# Reshaping a minibinder against an HD domain-containing protein

A tyrosine on an early helix of the target, an HD domain-containing protein from Bacillota, meets the binder where one of its helices gives way to a loop. Nearby lie hydrophobic and charged side chains, and both ends of the target chain contribute to the site.

Target sequence: MTIPKQVQNDYKRWYHFLEQEVQFSLSDSEKHTKEHCARVLLFALLIADKMDLSQKEREALCAAAVFHDSRRQNDWLDVDHGQRAADYYRDYCQTNSLSFDNRVYLVMAFHDRDDVLGEAALTEQKSGILLYHIFKDADALDRFRLGPNGLDIRYLRTAEGKSLYCYAEQFERGDANA

Starting minibinder, 69 residues: MTLKEDYERIYKKMSPEAKEAYDKIKDNPEFEAYLFNALTAYDSGLYTDERLARYLKYFAKLYEERKNQ

Structure prediction before any mutation:
């Protein structure tokens, strides 16, 4: 699979942002957690490119990817880590040059929730449900790191997300053998 | 800077083992995204020389297996 020039440029810029600007509350797994967010960033950009999303929509997905796990307190079921990440993003935007986008806030706040809840929260936002589905697919594509049965393709919401299933599996196999 | 220029700079830093694996797969579009991920992680400091080499060797092996089918 080739990487379109737009995806290359967005990924490198937001990868640099993730490393330099996003502080992770869980210090012991910072490299692992940042690696996860970097893969989610790549998957979100690949899905967005297949759907020909606008620059603002792509930027929203990138921001969600780099912040979404930044306030985890453990690698288990961490209730409300999505809400904590959303609050961190909001605070970051208030004191830095990154523009606040309410869709990013809501996508992150509900990324660890049942789809019905996130869909309800985002129904009034322009492209909100679409961005939510894309983000949850991008996040789900990295579930192979949790084990060989980590992801059931039937739970992916978008055709474009489903098209990356085998690719995402090979990313994990390459990383596991590193 | 272009992606090509970035890859040339990174390549000069790679161990001989990583270079050998990279050279086997660098021109195959199937592996472009795997290379992009790994070289970005290496350039950022997330991948060590050894980890990069093992990652690239996995995909070089996968390429050789598919080429023989």
């Amino acid at each position: 699979m080739t990487i379109p020039k737009q995806v290359q440029n967005d990924y490198k810029r937001w990868y640099h942002f993730l490393e330099q600007e996003v502080q992770f509350s869980l210090s012991d797994s910072e490299k692992h957690t940042k690696e996860h967010c970097a893969r989610v960033l790549l998957f979100a950009l690949l899905i967005a490119d297949k759907m020909d999303l606008s620059q603002k929509e792509r930027e929203a997905l990138c921001a969600a990817a780099v912040f979404h796990d930044s306030r985890r307190q453990n690698d288990w079921l961490d209730v409300d880590h999505g809400q904590r990440a959303a609050d961190y993003y909001r605070d970051y935007c208030q004191t830095n040059s990154l523009s606040f986008d309410n869709r990013v806030y809501l996508v992150m706040a509900f990324h660890d929730r049942d789809d019905v809840l996130g869909e309800a929260a985002l129904t009034e936002q322009k492209s909100g449900i679409l961005l939510y589905h894309i983000f949850k697919d991008a996040d789900a594509l990295d579930r192979f790191r949790l084990g060989p049965n980590g992801l059931d393709i039937r739970y992916l919401r978008t055709a474009e997300g489903k098209s990356l299933y085998c690719y995402a599996e090979q990313f994990e196999r390459g990383d596991a053998n590193a | 800077m272009t992606l090509k220029e970035d890859y040339e700079r990174i390549y000069k830093k790679m161990s001989p083992e990583a270079k050998e694996a990279y050279d086997k797969i660098k021109d195959n579009p199937e592996f472009e995204a795997y290379l992009f991920n790994a070289l970005t992680a290496y350039d950022s400091g997330l991948y060590t020389d050894e980890r990069l080499a093992r990652y690239l060797k996995y995909f070089a092996k996968l390429y050789e297996e598919r080429k023989n089918q």

All structures and outcomes here are computed predictions rather than measurements. Each mutant makes one replacement in the reference, the best binder so far, and is compared with it.

## Tyrosine 34 to serine

Binder Tyr34, on helix 3, rests against target Tyr167, Gln170 and Phe171. Following this replacement, the binder is predicted to bind far less tightly. No reliable pose emerges, probably because serine cannot cover the surface that the ring does.

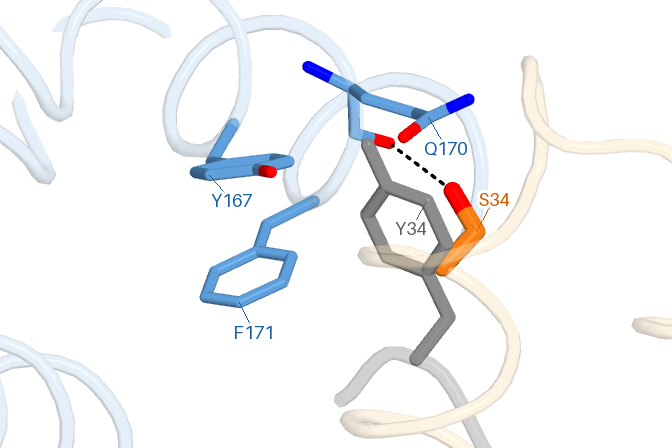
Tyrosine 34 to serine, with the old side chain gray, the new one orange, and target Tyr167, Gln170 and Phe171 blue. Only one of the repeated predictions is pictured each time, with dashes for its possible hydrogen bonds; some don't hold up in repeat predictions, and the text doesn't count them.

## Serine 44 to threonine

Binder Ser44, late in helix 3, touches target Tyr15. Modelled in the complex, the threonine mutant seems a weaker binder. It keeps that contact, while binder Leu46 reaches target Lys34 and binder Glu30 loses its backbone hydrogen bond to target Met1. The branched side chain may shift how the helix sits.

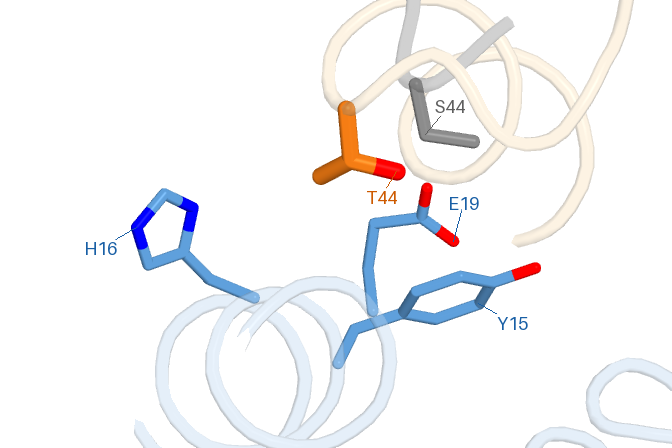
Serine 44 to threonine, beside target Tyr15, His16 and Glu19.

## Leucine 3 to methionine

Binder Leu3, on helix 1, leans on target Gln8. With methionine, the predicted hold is essentially unchanged. The contact persists, suggesting that either hydrophobic side chain serves. The reference keeps leucine, since ties are not carried forward.

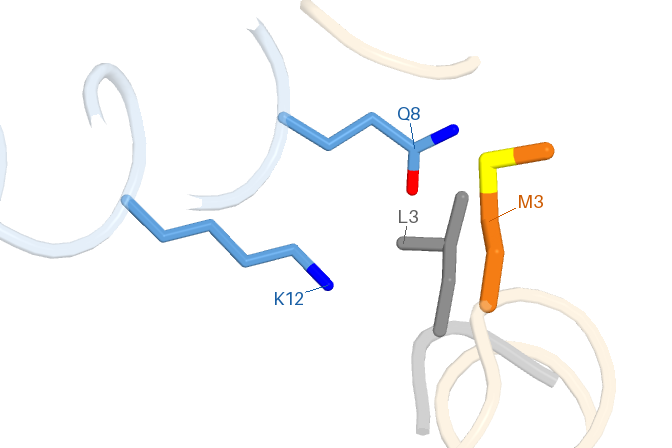
Leucine 3 to methionine, near target Gln8 and Lys12.

## Aspartate 6 to asparagine

Binder Asp6, on helix 1, forms a salt bridge with target Lys12. The computed interface with asparagine is likely worse than that of the reference. Asn6 only grazes the lysine, and because the size is similar, the missing charge is the probable cause.

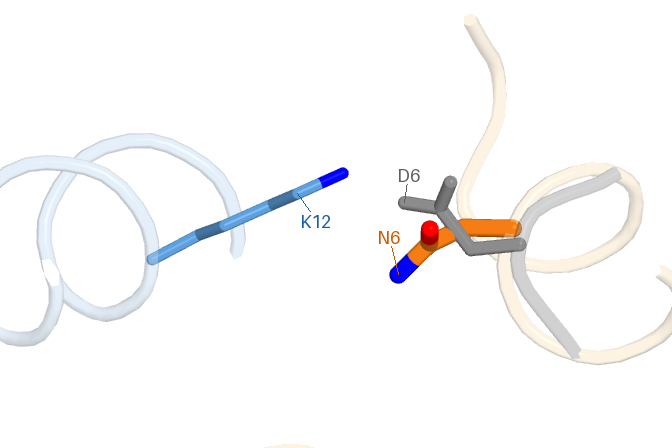
Aspartate 6 to asparagine, with target Lys12.

## Leucine 62 to serine

Binder Leu62, on helix 4, just brushes target Gln170. The model suggests that serine lowers affinity. Ser62 has no lasting target contact, and the backbone bond from binder Glu30 to target Met1 disappears. Leucine may help support the binder's own fold.

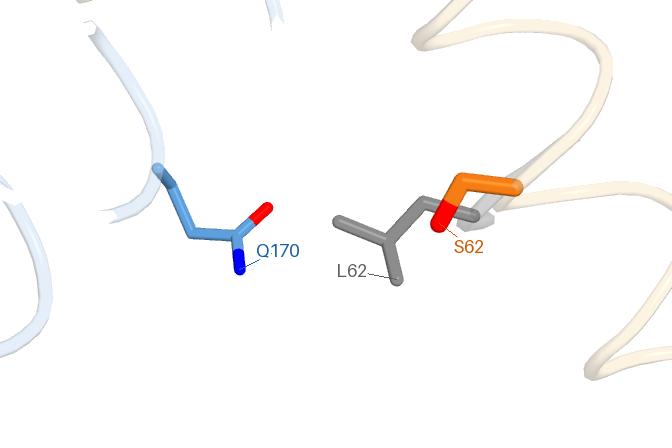
Leucine 62 to serine, near target Gln170.

## Glutamate 32 to aspartate

Binder Glu32, on helix 3, lies against target Thr2 and hydrogen-bonds to the backbone of target Ile3. Following the replacement, binding is expected to be about as tight as before. The shorter Asp32 only skims target Met1, Thr2 and Ile3, so glutamate's closer contacts appear dispensable.

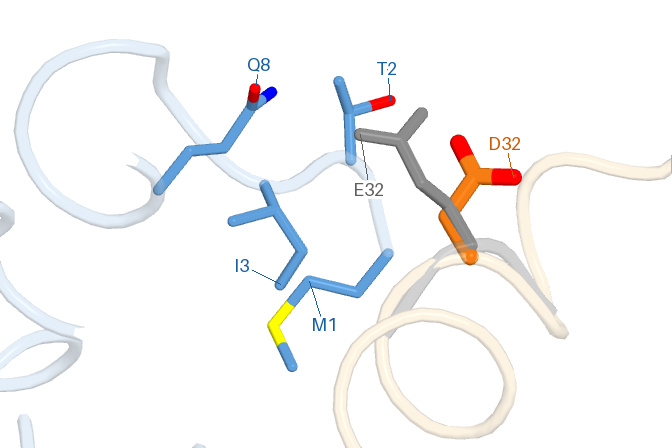
Glutamate 32 to aspartate, with target Met1, Thr2, Ile3 and Gln8.

## Methionine 1 to glutamine

The binder's own Met1 precedes helix 1 and makes no persistent target contact. In the model, the glutamine mutant appears to be a far weaker binder. It cannot be placed with confidence, a result the contacts do not explain.

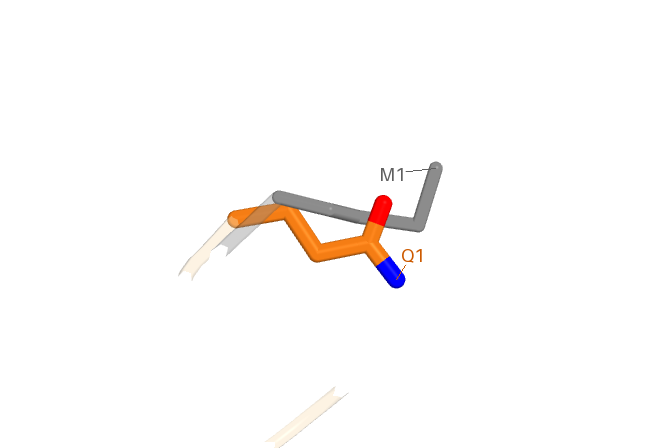
Methionine 1 to glutamine, with no target residue close enough to draw.

## Phenylalanine 36 to glutamate

Binder Phe36, on helix 3, nestles among target Ile3, Gln8, Tyr11, Lys12 and Leu42. With glutamate, the predicted hold loosens greatly. The pose becomes uncertain, plausibly because a largely hydrophobic pocket cannot repay the cost of stripping water from a carboxylate.

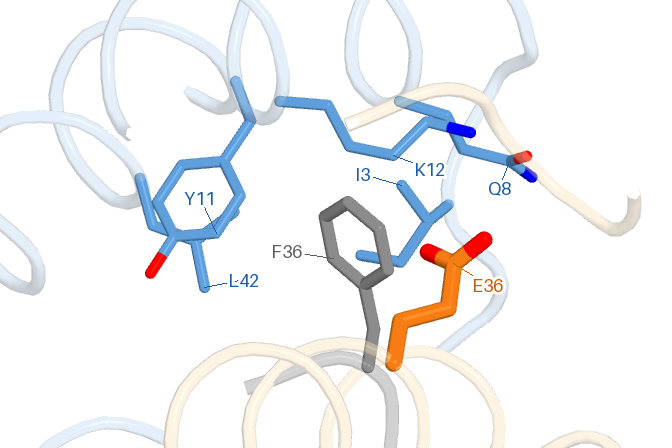
Phenylalanine 36 to glutamate, laid onto the reference pose among target Ile3, Gln8, Tyr11, Lys12 and Leu42.

## Arginine 51 to glutamate

Binder Arg51, on helix 4, forms salt bridges with target Glu35 and Asp175 and touches target Ala178. The computed interface with glutamate is likely far worse. No dependable pose remains. Reversing the charge presumably turns attraction to both acids into repulsion.

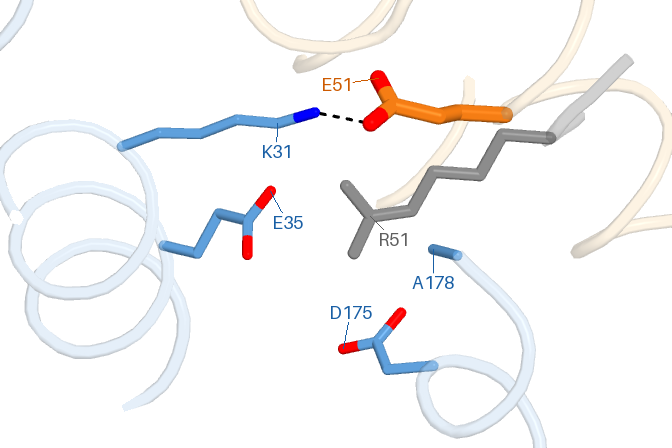
Arginine 51 to glutamate, with target Lys31, Glu35, Asp175 and Ala178.

## Glutamate 32 to serine

The reference still has Glu32 against target Thr2 and Ile3. The model suggests that serine leaves affinity lower than before. Ser32 keeps the hydrogen bond to Ile3 but loses the packing against Thr2. Since aspartate is tolerated with only faint contacts, negative charge may matter more here than either interaction.

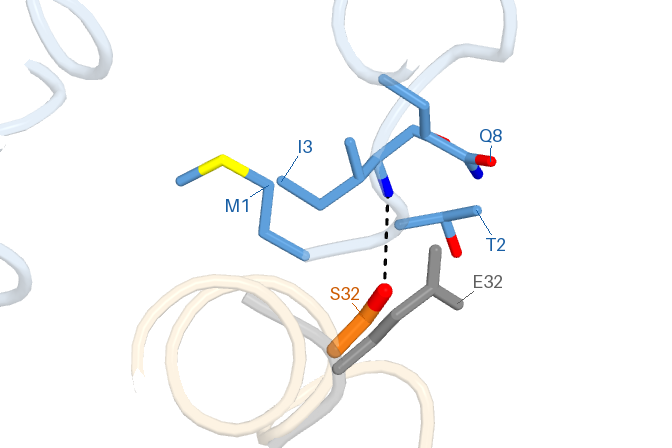
Glutamate 32 to serine, with target Met1, Thr2, Ile3 and Gln8.

## Serine 44 to aspartate

Binder Ser44 offers target Tyr15 a small, neutral neighbour. Following replacement with aspartate, the binder is predicted to bind less tightly. Asp44 still touches the ring, so the contacts give no clear cause. Together with threonine, it hints that there is little room for anything larger than serine.

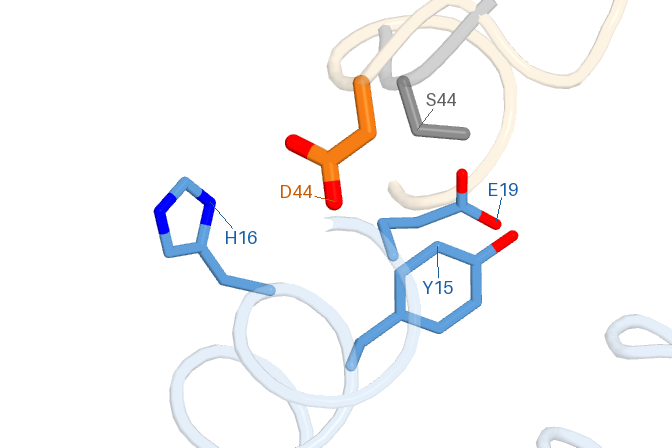
Serine 44 to aspartate, beside target Tyr15, His16 and Glu19.

## Leucine 3 to phenylalanine

Binder Leu3, against target Gln8, now becomes aromatic. Modelled with the target, this mutant seems no different as a binder. Phe3 meets the same glutamine, as methionine does, so shape appears to matter little here.

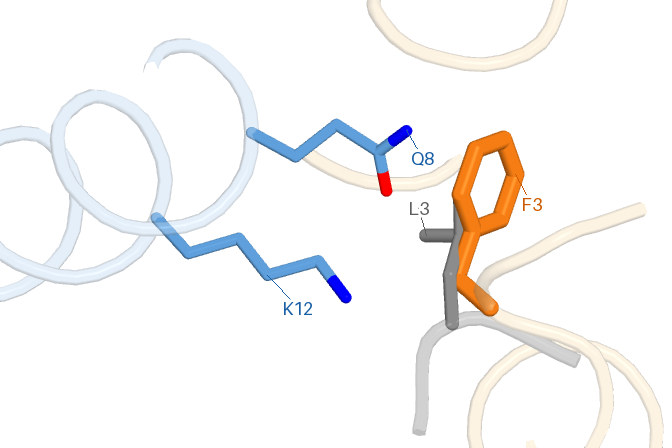
Leucine 3 to phenylalanine, near target Gln8 and Lys12.

## Alanine 41 to phenylalanine

Binder Ala41, on helix 3, scarcely reaches target Tyr15. With phenylalanine, the predicted hold tightens greatly, and this mutant becomes the reference.

Phe41 presses against target Tyr15, Glu35, Ala38 and Arg39, apparently filling space that a methyl group leaves empty. Even charged neighbours can offer a ring their hydrocarbon stems. Among other adjustments, binder Ser44 gains a hydrogen bond to target Tyr15 and binder Tyr55 meets target Phe171, while binder Arg51 and Tyr55 release target Ala178.

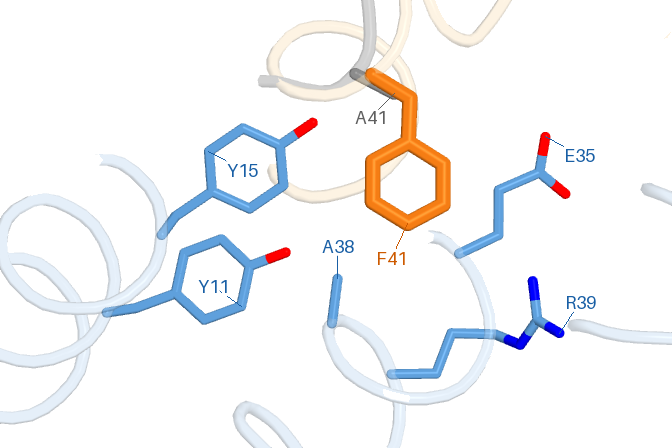
Alanine 41 to phenylalanine, among target Tyr11, Tyr15, Glu35, Ala38 and Arg39.

## Threonine 40 to isoleucine

Binder Thr40, next to the new phenylalanine, contacts target Tyr11 and Tyr15. The computed interface with isoleucine is likely better, and Ile40 joins Phe41 in the reference.

Isoleucine touches the same tyrosines. It is branched like threonine but wholly nonpolar, which probably suits their rings. Hydrogen bonds also appear from binder Asn37 to target Tyr11 and from the backbone of binder Ala33 to target Tyr167.

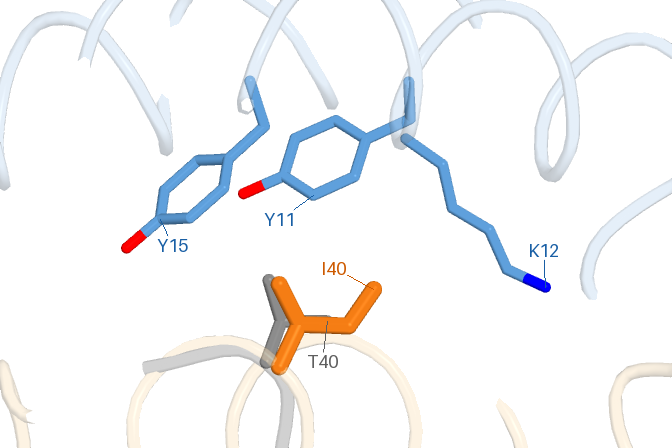
Threonine 40 to isoleucine, with target Tyr11, Lys12 and Tyr15.

## Tyrosine 63 to histidine

Binder Tyr63, on helix 4, has no stable target contact. The model suggests that histidine reduces affinity. His63 also stays clear, yet binder Ala33, Asn37 and Phe41 lose contacts with target Tyr167, Leu42 and Arg39, respectively. The effect may travel through the binder's internal packing.

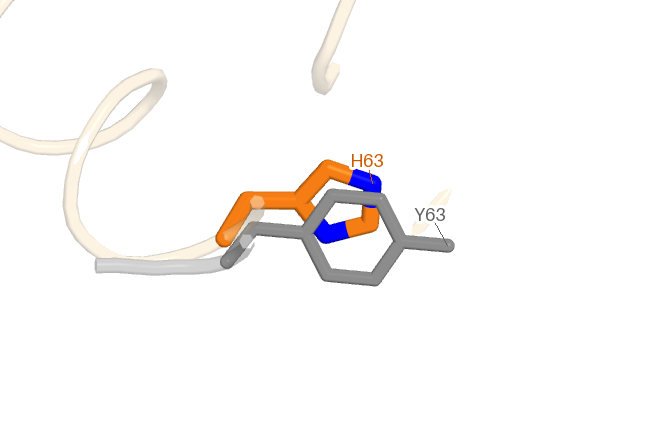
Tyrosine 63 to histidine, with no target residue near enough to show.

## Tyrosine 55 to lysine

Binder Tyr55, on helix 4, covers target Phe171, Gly174 and Asp175. Following replacement with lysine, the binder is expected to bind about as tightly as the reference, which keeps tyrosine.

Lys55 retains those contacts and adds a salt bridge to Asp175 and a hydrogen bond to the Phe171 backbone. However, binder Tyr47 and Asn37 lose their hydrogen bonds to target Asp175 and Tyr11, so gains and losses may cancel.

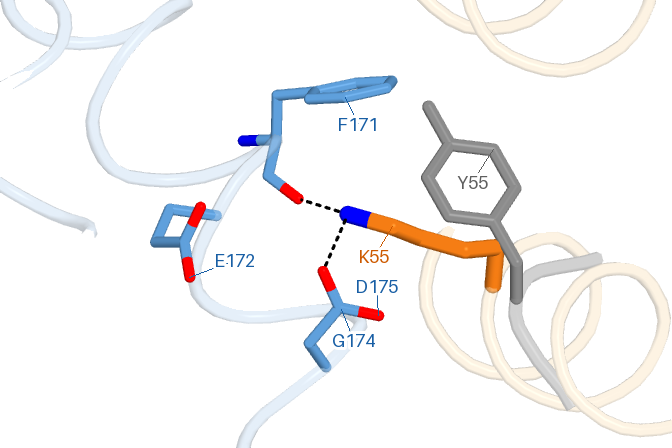
Tyrosine 55 to lysine, with target Phe171, Glu172, Gly174 and Asp175.

## Tyrosine 55 to phenylalanine

This replacement removes only the hydroxyl from binder Tyr55, over target Phe171, Gly174 and Asp175. The modelled mutant seems a stronger binder and becomes the reference.

Phe55 keeps the same partners, and a few contacts elsewhere lapse, so contacts alone do not explain the gain. Perhaps this spot prefers to bury no polar group, a cost that lysine could partly offset with its new bonds.

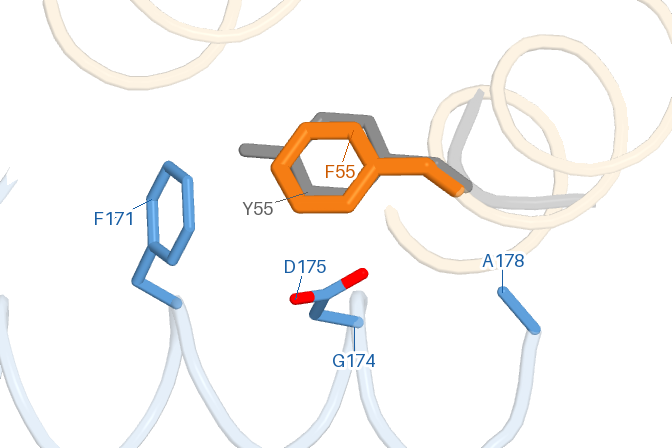
Tyrosine 55 to phenylalanine, with target Phe171, Gly174, Asp175 and Ala178.

## Tyrosine 58 to phenylalanine

Binder Tyr58, on helix 4, hydrogen-bonds to target Gln170 and lies along target Arg173 and Gly174. With phenylalanine, the predicted hold is about the same, so tyrosine stays. Phe58 preserves the packing without the hydrogen bond, suggesting that the hydroxyl adds little overall.

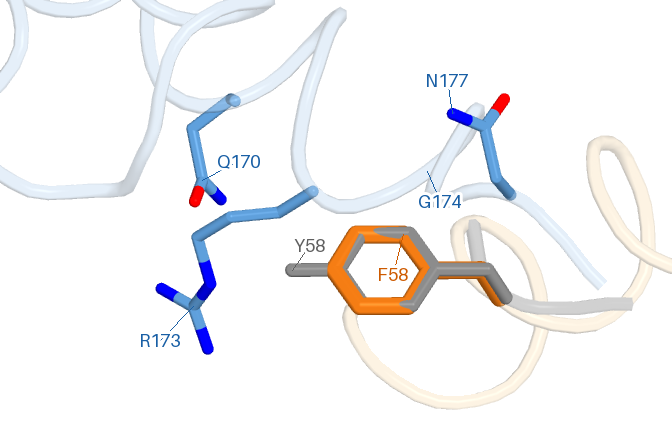
Tyrosine 58 to phenylalanine, with target Gln170, Arg173, Gly174 and Asn177.

## The resulting design and its target

The best design combines alanine 41 to phenylalanine, threonine 40 to isoleucine and tyrosine 55 to phenylalanine. Its interface is confidently modelled and predicted to be far better than the starting one.

Final sequence: MTLKEDYERIYKKMSPEAKEAYDKIKDNPEFEAYLFNALIFYDSGLYTDERLARFLKYFAKLYEERKNQ

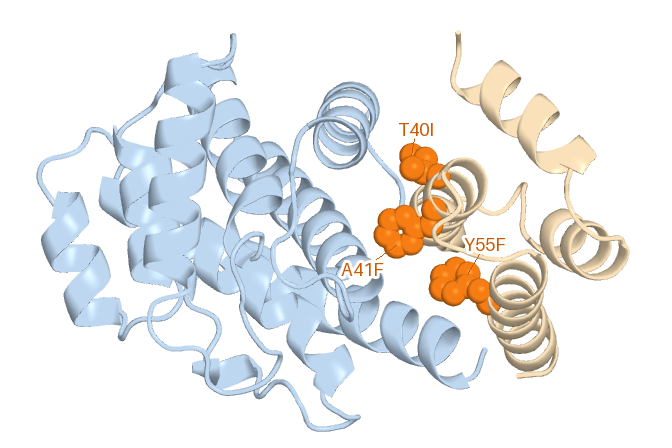
The final complex, with the target pale blue, the binder pale orange, and the changed side chains Ile40, Phe41 and Phe55 as orange spheres.

The predictions favor a hydrophobic face on binder helix 3, with Tyr34 against target Tyr167 and Phe171, Phe36 in the pocket by target Ile3 and Leu42, and Ile40 and Phe41 around target Tyr15. Beside them, a small serine suits position 44. On helix 4 they favor rings over target Gly174: phenylalanine at 55, and tyrosine or phenylalanine at 58.

Around this packing, they favor binder Arg51 facing target Glu35 and Asp175, binder Asp6 facing target Lys12, and an acid at binder position 32, while position 3 accepts several hydrophobic shapes. They count against trading the rings at 34 and 36 for small or charged side chains, reversing the charge at 51, enlarging residue 44, and assuming that binder Met1, Leu62 and Tyr63 are free to change because they make little or no contact with the target.